A binder for this site on the archaeal large ribosomal subunit protein uL29 faces a mixed chemical problem. Helices place charged side chains right beside nonpolar ones, while an adjoining loop exposes backbone groups that can form hydrogen bonds. The binder here is a nanobody, numbered sequentially along its chain. All structures and outcomes below come from computation, and none has been measured.

Target: MPILRKKEIREMSQKEKMSKLDELNTELSKIRTMIHAGGAIENPGRAKALRKTIARLKTIMREEGVKI

Starting nanobody: EVQLVESGGGLVQPGGSLRLSCAASGFSLGDVPAIGWVRRAPGKGEELVAYFFLKYGITWYADSVKGRFTISADISKNTAYLQMNSLRVEDTAVYYCARDESRSSPNGGLDYWGQGTLVTVSS

Backbone model:
Amino acid sequence: MPILRKKEIREMSQKEKMSKLDELNTELSKIRTMIHAGGAIENPGRAKALRKTIARLKTIMREEGVKI
Amino acid sequence: EVQLVESGGGLVQPGGSLRLSCAASGFSLGDVPAIGWVRRAPGKGEELVAYFFLKYGITWYADSVKGRFTISADISKNTAYLQMNSLRVEDTAVYYCARDESRSSPNGGLDYWGQGTLVTVSS
């Protein structure tokens, strides 16, 4: 199940979308660092959902003419 | 004033279980990005054993405890937990809970509060 659906993303302002993208990228970066240091994510499907949500957000922002 | 108060430690035999609690005050667990559990064993440095990315429901465990420990949180009680099962002598340590305020820092942001709670695993 996605973290944000397309409808939710389209209803966000441009500022909210940029802020959300920064937030999601930060979380993904932390997750990757912790996996690299050892150990494991218990629920890798949630981490995959995070990656998919970032991709979806970028796609919609590009459709709206935002350079990212 | 921010506080994290750990409890639930004690003496347990190998193979046993304990549940640690971390009561938060001065802030809401719902307002921080993450909370984790760190342990300090005699003759060893600090080891992060469990980390909970609260906003997105993602949990991470060190290889040393994977499959045996479970981190959780109850936002309504402002309390985090560490369920420790199949305990081993090498799990003997003082356990601290910590919050993570800095999501942009891969290595930092965890705060250690209080004196921790001692877990002793001994036959």

Each variant swaps nanobody residues in the working design, the best so far, and is compared with it.

## Variant 1

In CDR2, Y51 rests against target K30 and M34. Y56 touches target I3, L24 and E27 and hydrogen-bonds to E23 and, through backbone, R46. What follows from Y51E with Y56K?

Prediction: The pair is computed to be strongly unfavorable, and no reliable binding arrangement emerges. Charged side chains probably replace the rings' nonpolar packing poorly.

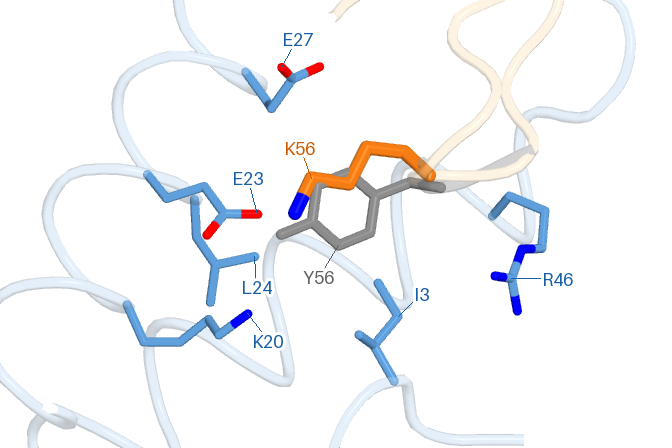
Y56K overlaid on the earlier pose, old side chain gray and new orange, with target residues including I3, E23 and E27 in blue. In every panel, a dashed line is a polar contact in that particular model; the discussion ignores those that don't recur across predictions.

## Variant 2

F53 in CDR2 contacts target K30, I31 and M34. In CDR3, R103 forms a salt bridge with target E27, and P106 meets target K30 and T33. How do F53Y, R103Y and P106S fare?

Prediction: They are expected to hurt greatly, leaving the nanobody's placement uncertain. One possible cost is bringing a hydroxyl into the nonpolar patch around target I31.

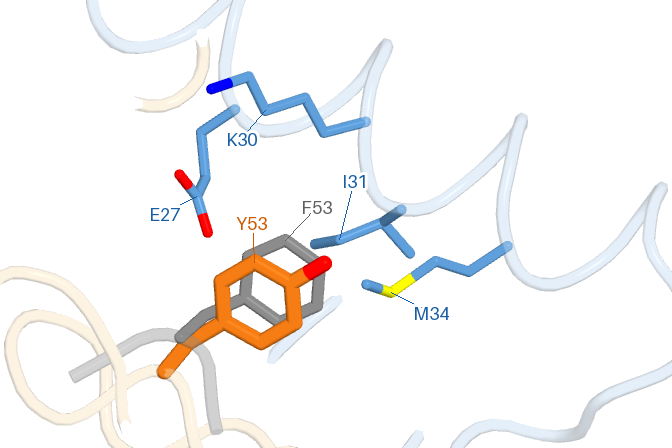
F53Y with target E27, K30, I31 and M34.

## Variant 3

Y51 and F53 both lie against target K30 and M34, while G108 in CDR3 only grazes that lysine. What do Y51V, F53L and G108D do?

Prediction: The modelled interaction gets much weaker, with no dependable pose. Smaller nonpolar side chains may cover too little surface, though the added aspartate could also be responsible.

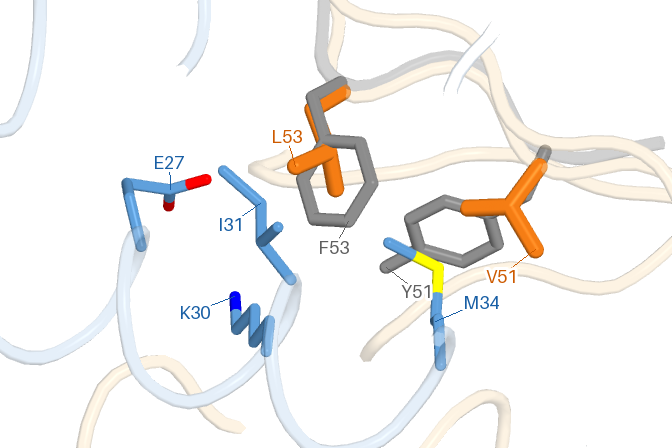
F53L and Y51V with target E27, K30, I31 and M34.

## Variant 4

F53 covers target K30, I31 and M34, and Y56 reaches target I3, E23, L24 and E27. What is the effect of F53Y with Y56I?

Prediction: This is predicted to be severely damaging, and the complex is poorly defined. Isoleucine lacks tyrosine's reach and hydroxyl, which may compound any cost at position 53.

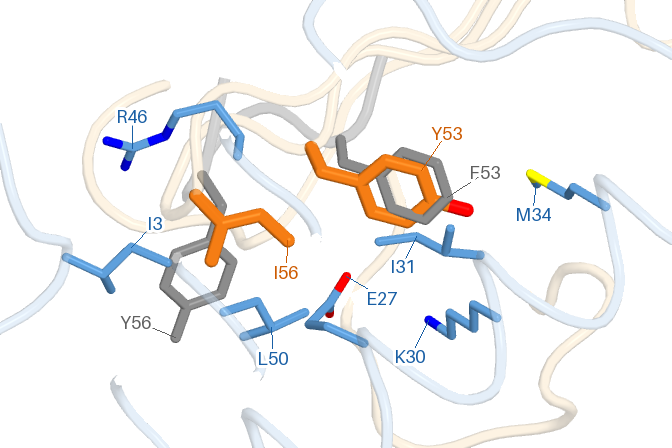
Y56I and F53Y with target residues including I3, E27, I31 and M34.

## Variant 5

L54 in CDR2 makes no lasting target contact, whereas Y56 sits against target I3, L24 and E27. How does L54A with Y56H compare?

Prediction: A large loss is computed, with no settled pose. The smaller, more polar histidine is the likelier cause, although L54 could support the loop's shape.

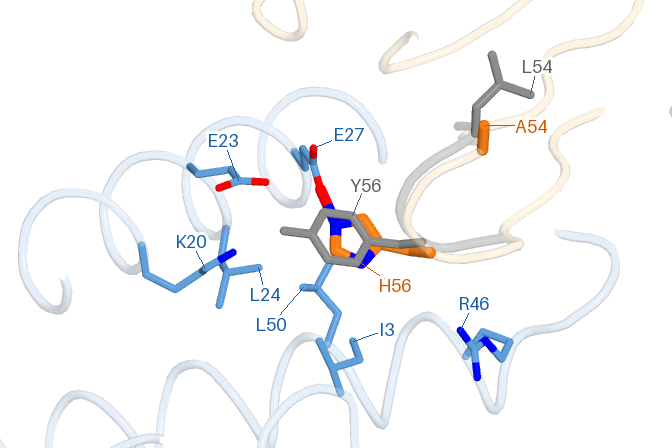
Y56H and L54A with target residues including I3, E23, L24 and E27.

## Variant 6

F53 and its CDR2 neighbor I58 share target I31, and I58 also touches target I41 and R46. What happens with F53Q and I58H?

Prediction: The swaps are expected to hurt badly, and the nanobody cannot be placed reliably. Polar groups are probably poor partners for the target's two isoleucines.

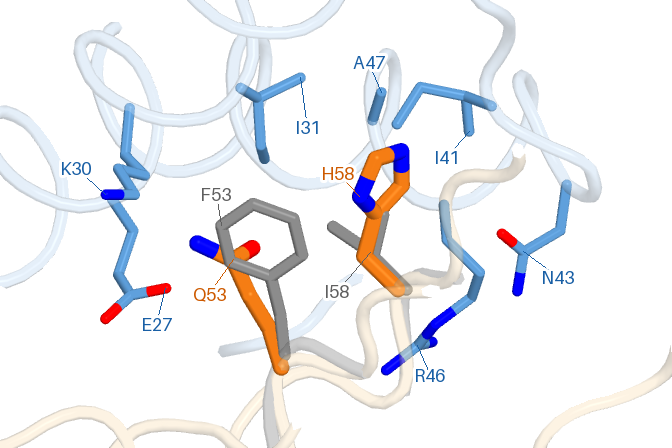
I58H and F53Q overlaid on the earlier pose, with target residues including I31, I41 and R46.

## Variant 7

Y56 and R103 both touch target E27, the arginine through a salt bridge. What comes of Y56R with R103S?

Prediction: The result is computed to be highly unfavorable, with no trustworthy pose. Despite the nearby glutamates, arginine may fit poorly where a ring meets target I3 and L24, and serine offers little packing surface.

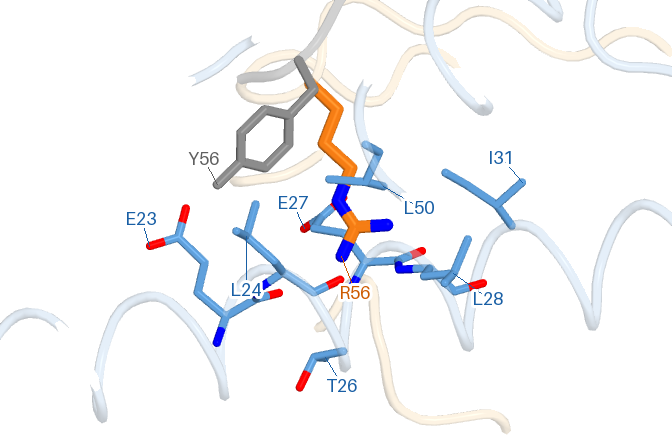
Y56R overlaid on the earlier pose, with target residues including E23, L24 and E27.

## Variant 8

P33 in CDR1 brushes target E27, F53 lies over target I31, and P106 touches target K30 and T33. How do P33L, F53Y and P106S fare?

Prediction: The modelled interaction gets far weaker and its geometry becomes uncertain. Removing two prolines may loosen the loops, and the extra hydroxyl is again a suspect.

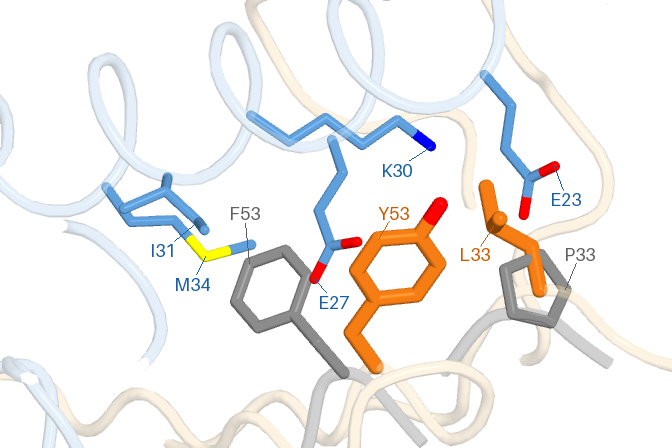
F53Y and P33L with target E23, E27, K30, I31 and M34.

## Variant 9

In CDR3, D100 and R103 form salt bridges with target K30 and E27, respectively, while N107 skims target K30 and T33. What do D100E, R103L and N107F do?

Prediction: The set is predicted to be advantageous and becomes the working design. E100 keeps the bridge to target K30, L103 rests on target E27 without a charge pair, and F107 finds no consistent partner. F53 gains contact with target E27 and Y56 with target L50, while P106 leaves target T33. The gain may come from subtly improved packing, but no single swap can be credited.

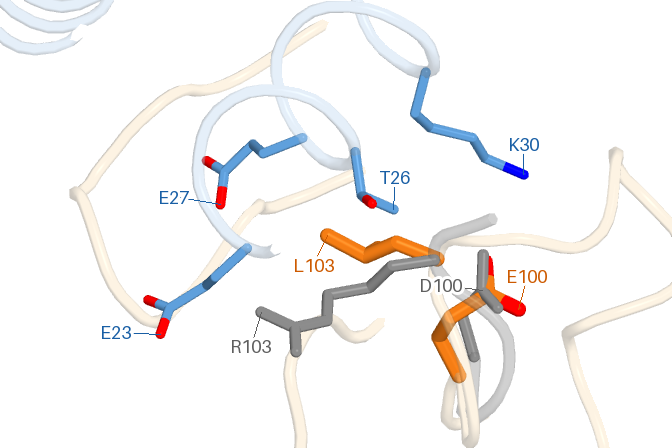
R103L and D100E with target E23, T26, E27 and K30.

## Variant 10

G57 in CDR2 makes a backbone hydrogen bond with target N43, and E100 pairs with target K30. What follows from G57D with E100D?

Prediction: The pair is computed to be very unfavorable. D100 retains the salt bridge, but D57 only grazes target N43 and R46, without the hydrogen bond. K55 and Y56 shift contacts from target E23 toward E27, and I58 loses target I31. A side chain at position 57 probably displaces CDR2, though the shorter acid at 100 may contribute.

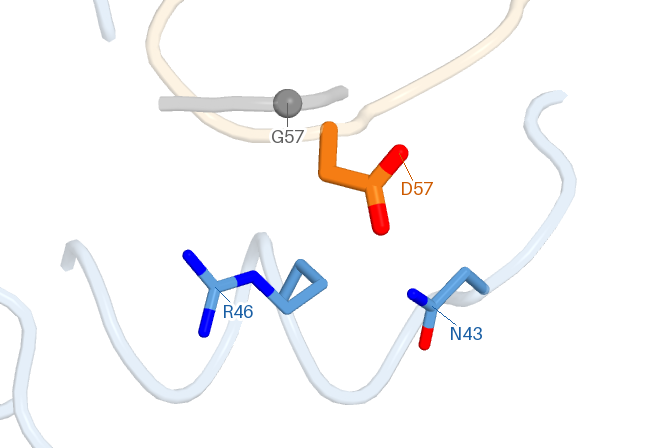
G57D with target N43 and R46.

## Variant 11

F53 and I58 both meet target I31, while Y56 combines packing with a hydrogen bond to target E23. How do F53L, Y56F and I58Y compare?

Prediction: They are expected to hurt severely, and no clear pose remains. All three side chains stay largely nonpolar, which suggests that shape or the lost hydroxyl matters.

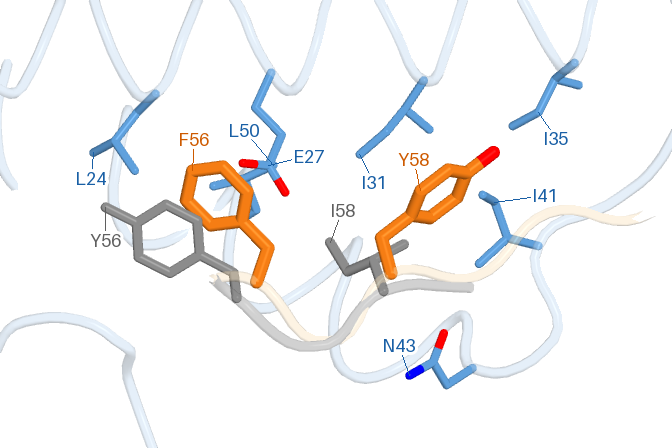
Y56F and I58Y overlaid on the earlier pose, with target residues including L24, I31 and I41.

## Variant 12

F53, Y56 and L103 all press against target E27. What happens with F53Y, Y56H and L103G?

Prediction: The combination is predicted to be heavily damaging, with the binding geometry unresolved. Both ring swaps have appeared in earlier losses, and glycine may add to the cost by removing leucine's packing.

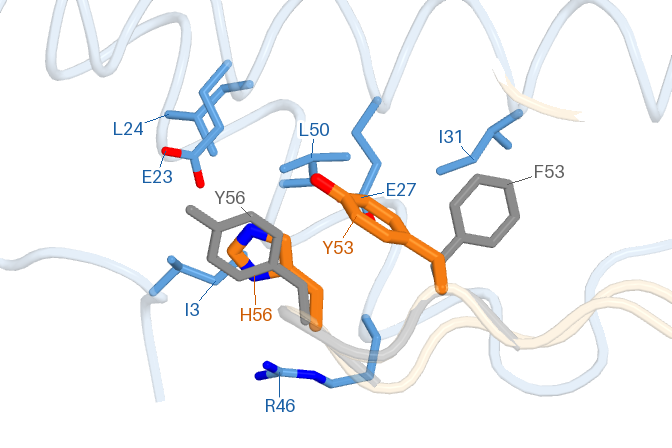
Y56H and F53Y overlaid on the earlier pose, with target residues including E23, E27 and I31.

## Variant 13

F53 spans target E27, K30, I31 and M34, whereas F107 has no regular target partner. What is the effect of F53N with F107E?

Prediction: The modelled interaction gets much weaker, without a credible pose. Losing the broad ring at 53 is the simplest explanation, though the new charge may also matter.

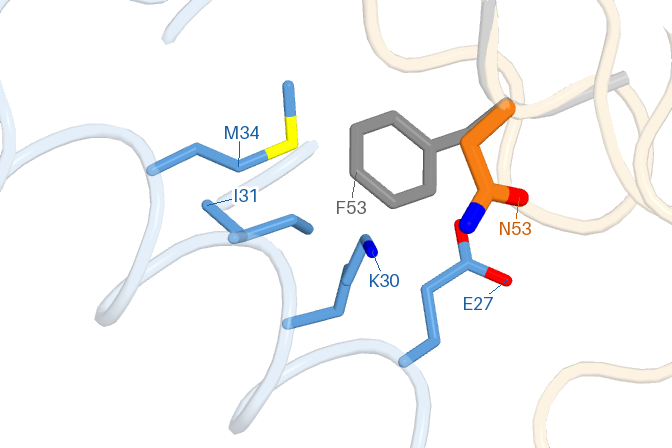
F53N overlaid on the earlier pose, with target E27, K30, I31 and M34.

## Variant 14

Y51 touches target K30 and M34, while Y56 and G57 hydrogen-bond to target E23 and N43, respectively. What do Y51V, Y56F and G57Q do?

Prediction: Together they are computed to be strongly unfavorable, and placement is unreliable. A lost ring, a lost hydroxyl and crowding at position 57 are all plausible causes.

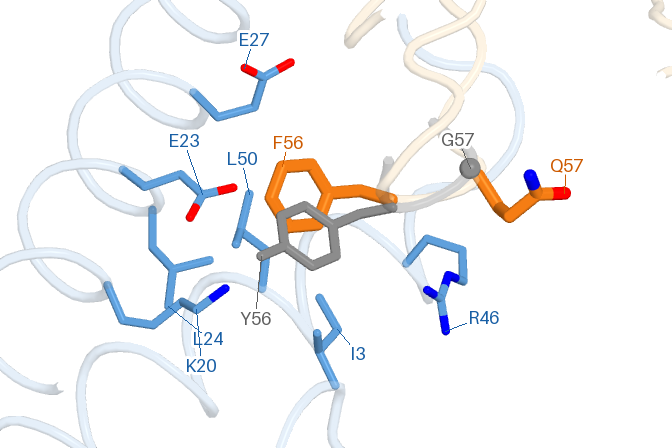
Y56F and G57Q with target residues including E23, L24 and R46.

## Variant 15

Y51 contacts target K30 and M34, I58 contacts target I31, I41 and R46, and T59 in CDR2 hydrogen-bonds to target E42 and N43. How do Y51F, I58Y and T59F fare?

Prediction: The trio is expected to hurt greatly. F51 loses steady contact, and Y58 meets target E27, I31, I41 and N43. F59 keeps only the backbone bond to target E42. Although D63 gains a backbone bond to target G38, F53 loses target E27 and I31, suggesting that the bulky Y58 pushes it aside.

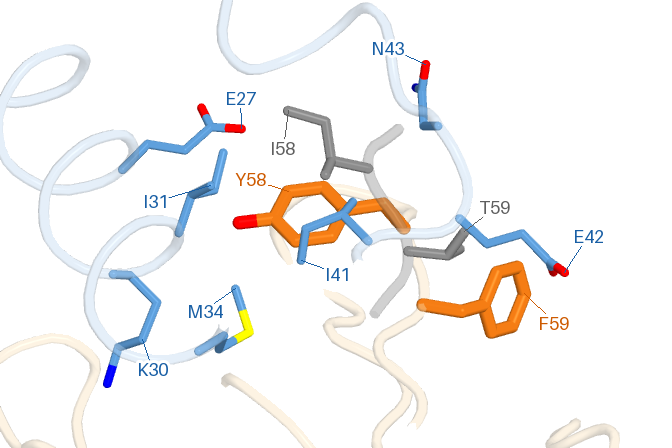
I58Y and T59F with target residues including I31, I41, E42 and N43.

## Variant 16

T59 bonds to target E42 through both backbone and side chain, and has a backbone bond with target N43. P106 now has no persistent target contact. What follows from T59I with P106L?

Prediction: The modelled interaction gets stronger, and both swaps join the working design. I59 keeps both backbone bonds and lies against target E42, while L106 makes a backbone bond with target K30. F107 now reaches target M34 and A37, although Y56 loses target L50 and Y61 loses its hydrogen bond to target E42. Isoleucine, branched like threonine, may preserve the backbone pairing, and removing proline may let CDR3 settle closer.

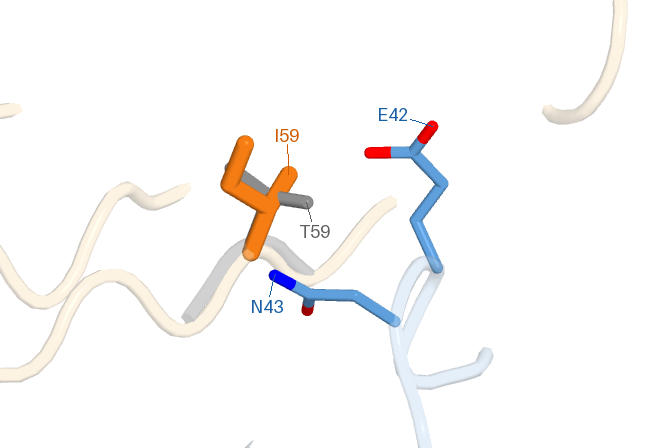
T59I with target E42 and N43.

## Variant 17

F53 touches target E27, K30 and I31, I59 pairs with target E42 and N43, and L106 bonds to target K30. What comes of F53W, I59H and L106N?

Prediction: The set is predicted to be very damaging, leaving no well-defined complex. Tryptophan may be too large for its site, though either polar swap could contribute.

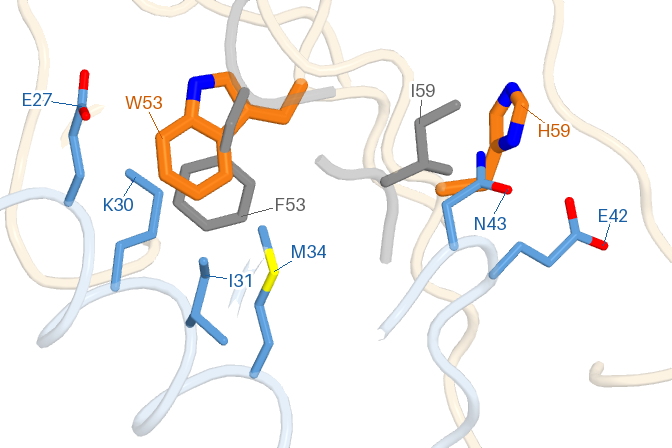
F53W and I59H with target residues including K30, I31, E42 and N43.

## What this target wants

The best design is variant 16, which carries T59I, D100E, R103L, P106L and N107F. It is computed to be far more favorable than the start, with a confidently modelled interface.

Final nanobody: EVQLVESGGGLVQPGGSLRLSCAASGFSLGDVPAIGWVRRAPGKGEELVAYFFLKYGIIWYADSVKGRFTISADISKNTAYLQMNSLRVEDTAVYYCAREESLSSLFGGLDYWGQGTLVTVSS

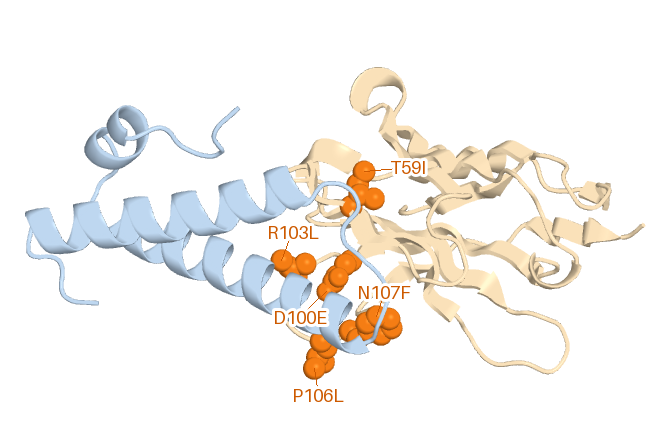
The final complex, with the target pale blue, the nanobody pale orange and side chains that differ from the start as orange spheres.

The predictions favor keeping the CDR2 core: tyrosine at 51 against target K30 and M34, phenylalanine at 53 and isoleucine at 58 around target I31, and tyrosine at 56 to cover target I3 and L24 while bonding to E23. Along the target's loop from G38 to N43, they favor glycine at 57 and a compact, branched residue such as isoleucine at 59. The nanobody's W60, Y61 and D63 also hydrogen-bond to that loop's backbone, though no variant tests them.

In CDR3, the favored combination is glutamate at 100 paired with target K30, leucines at 103 and 106, and phenylalanine at 107 against target M34 and A37. A salt bridge from position 103 to target E27 appears dispensable.

The predictions argue against resizing the core side chains, making them charged, adding or removing their hydroxyls, or giving position 57 a side chain. Because every variant combines swaps, these preferences at single positions remain inferences.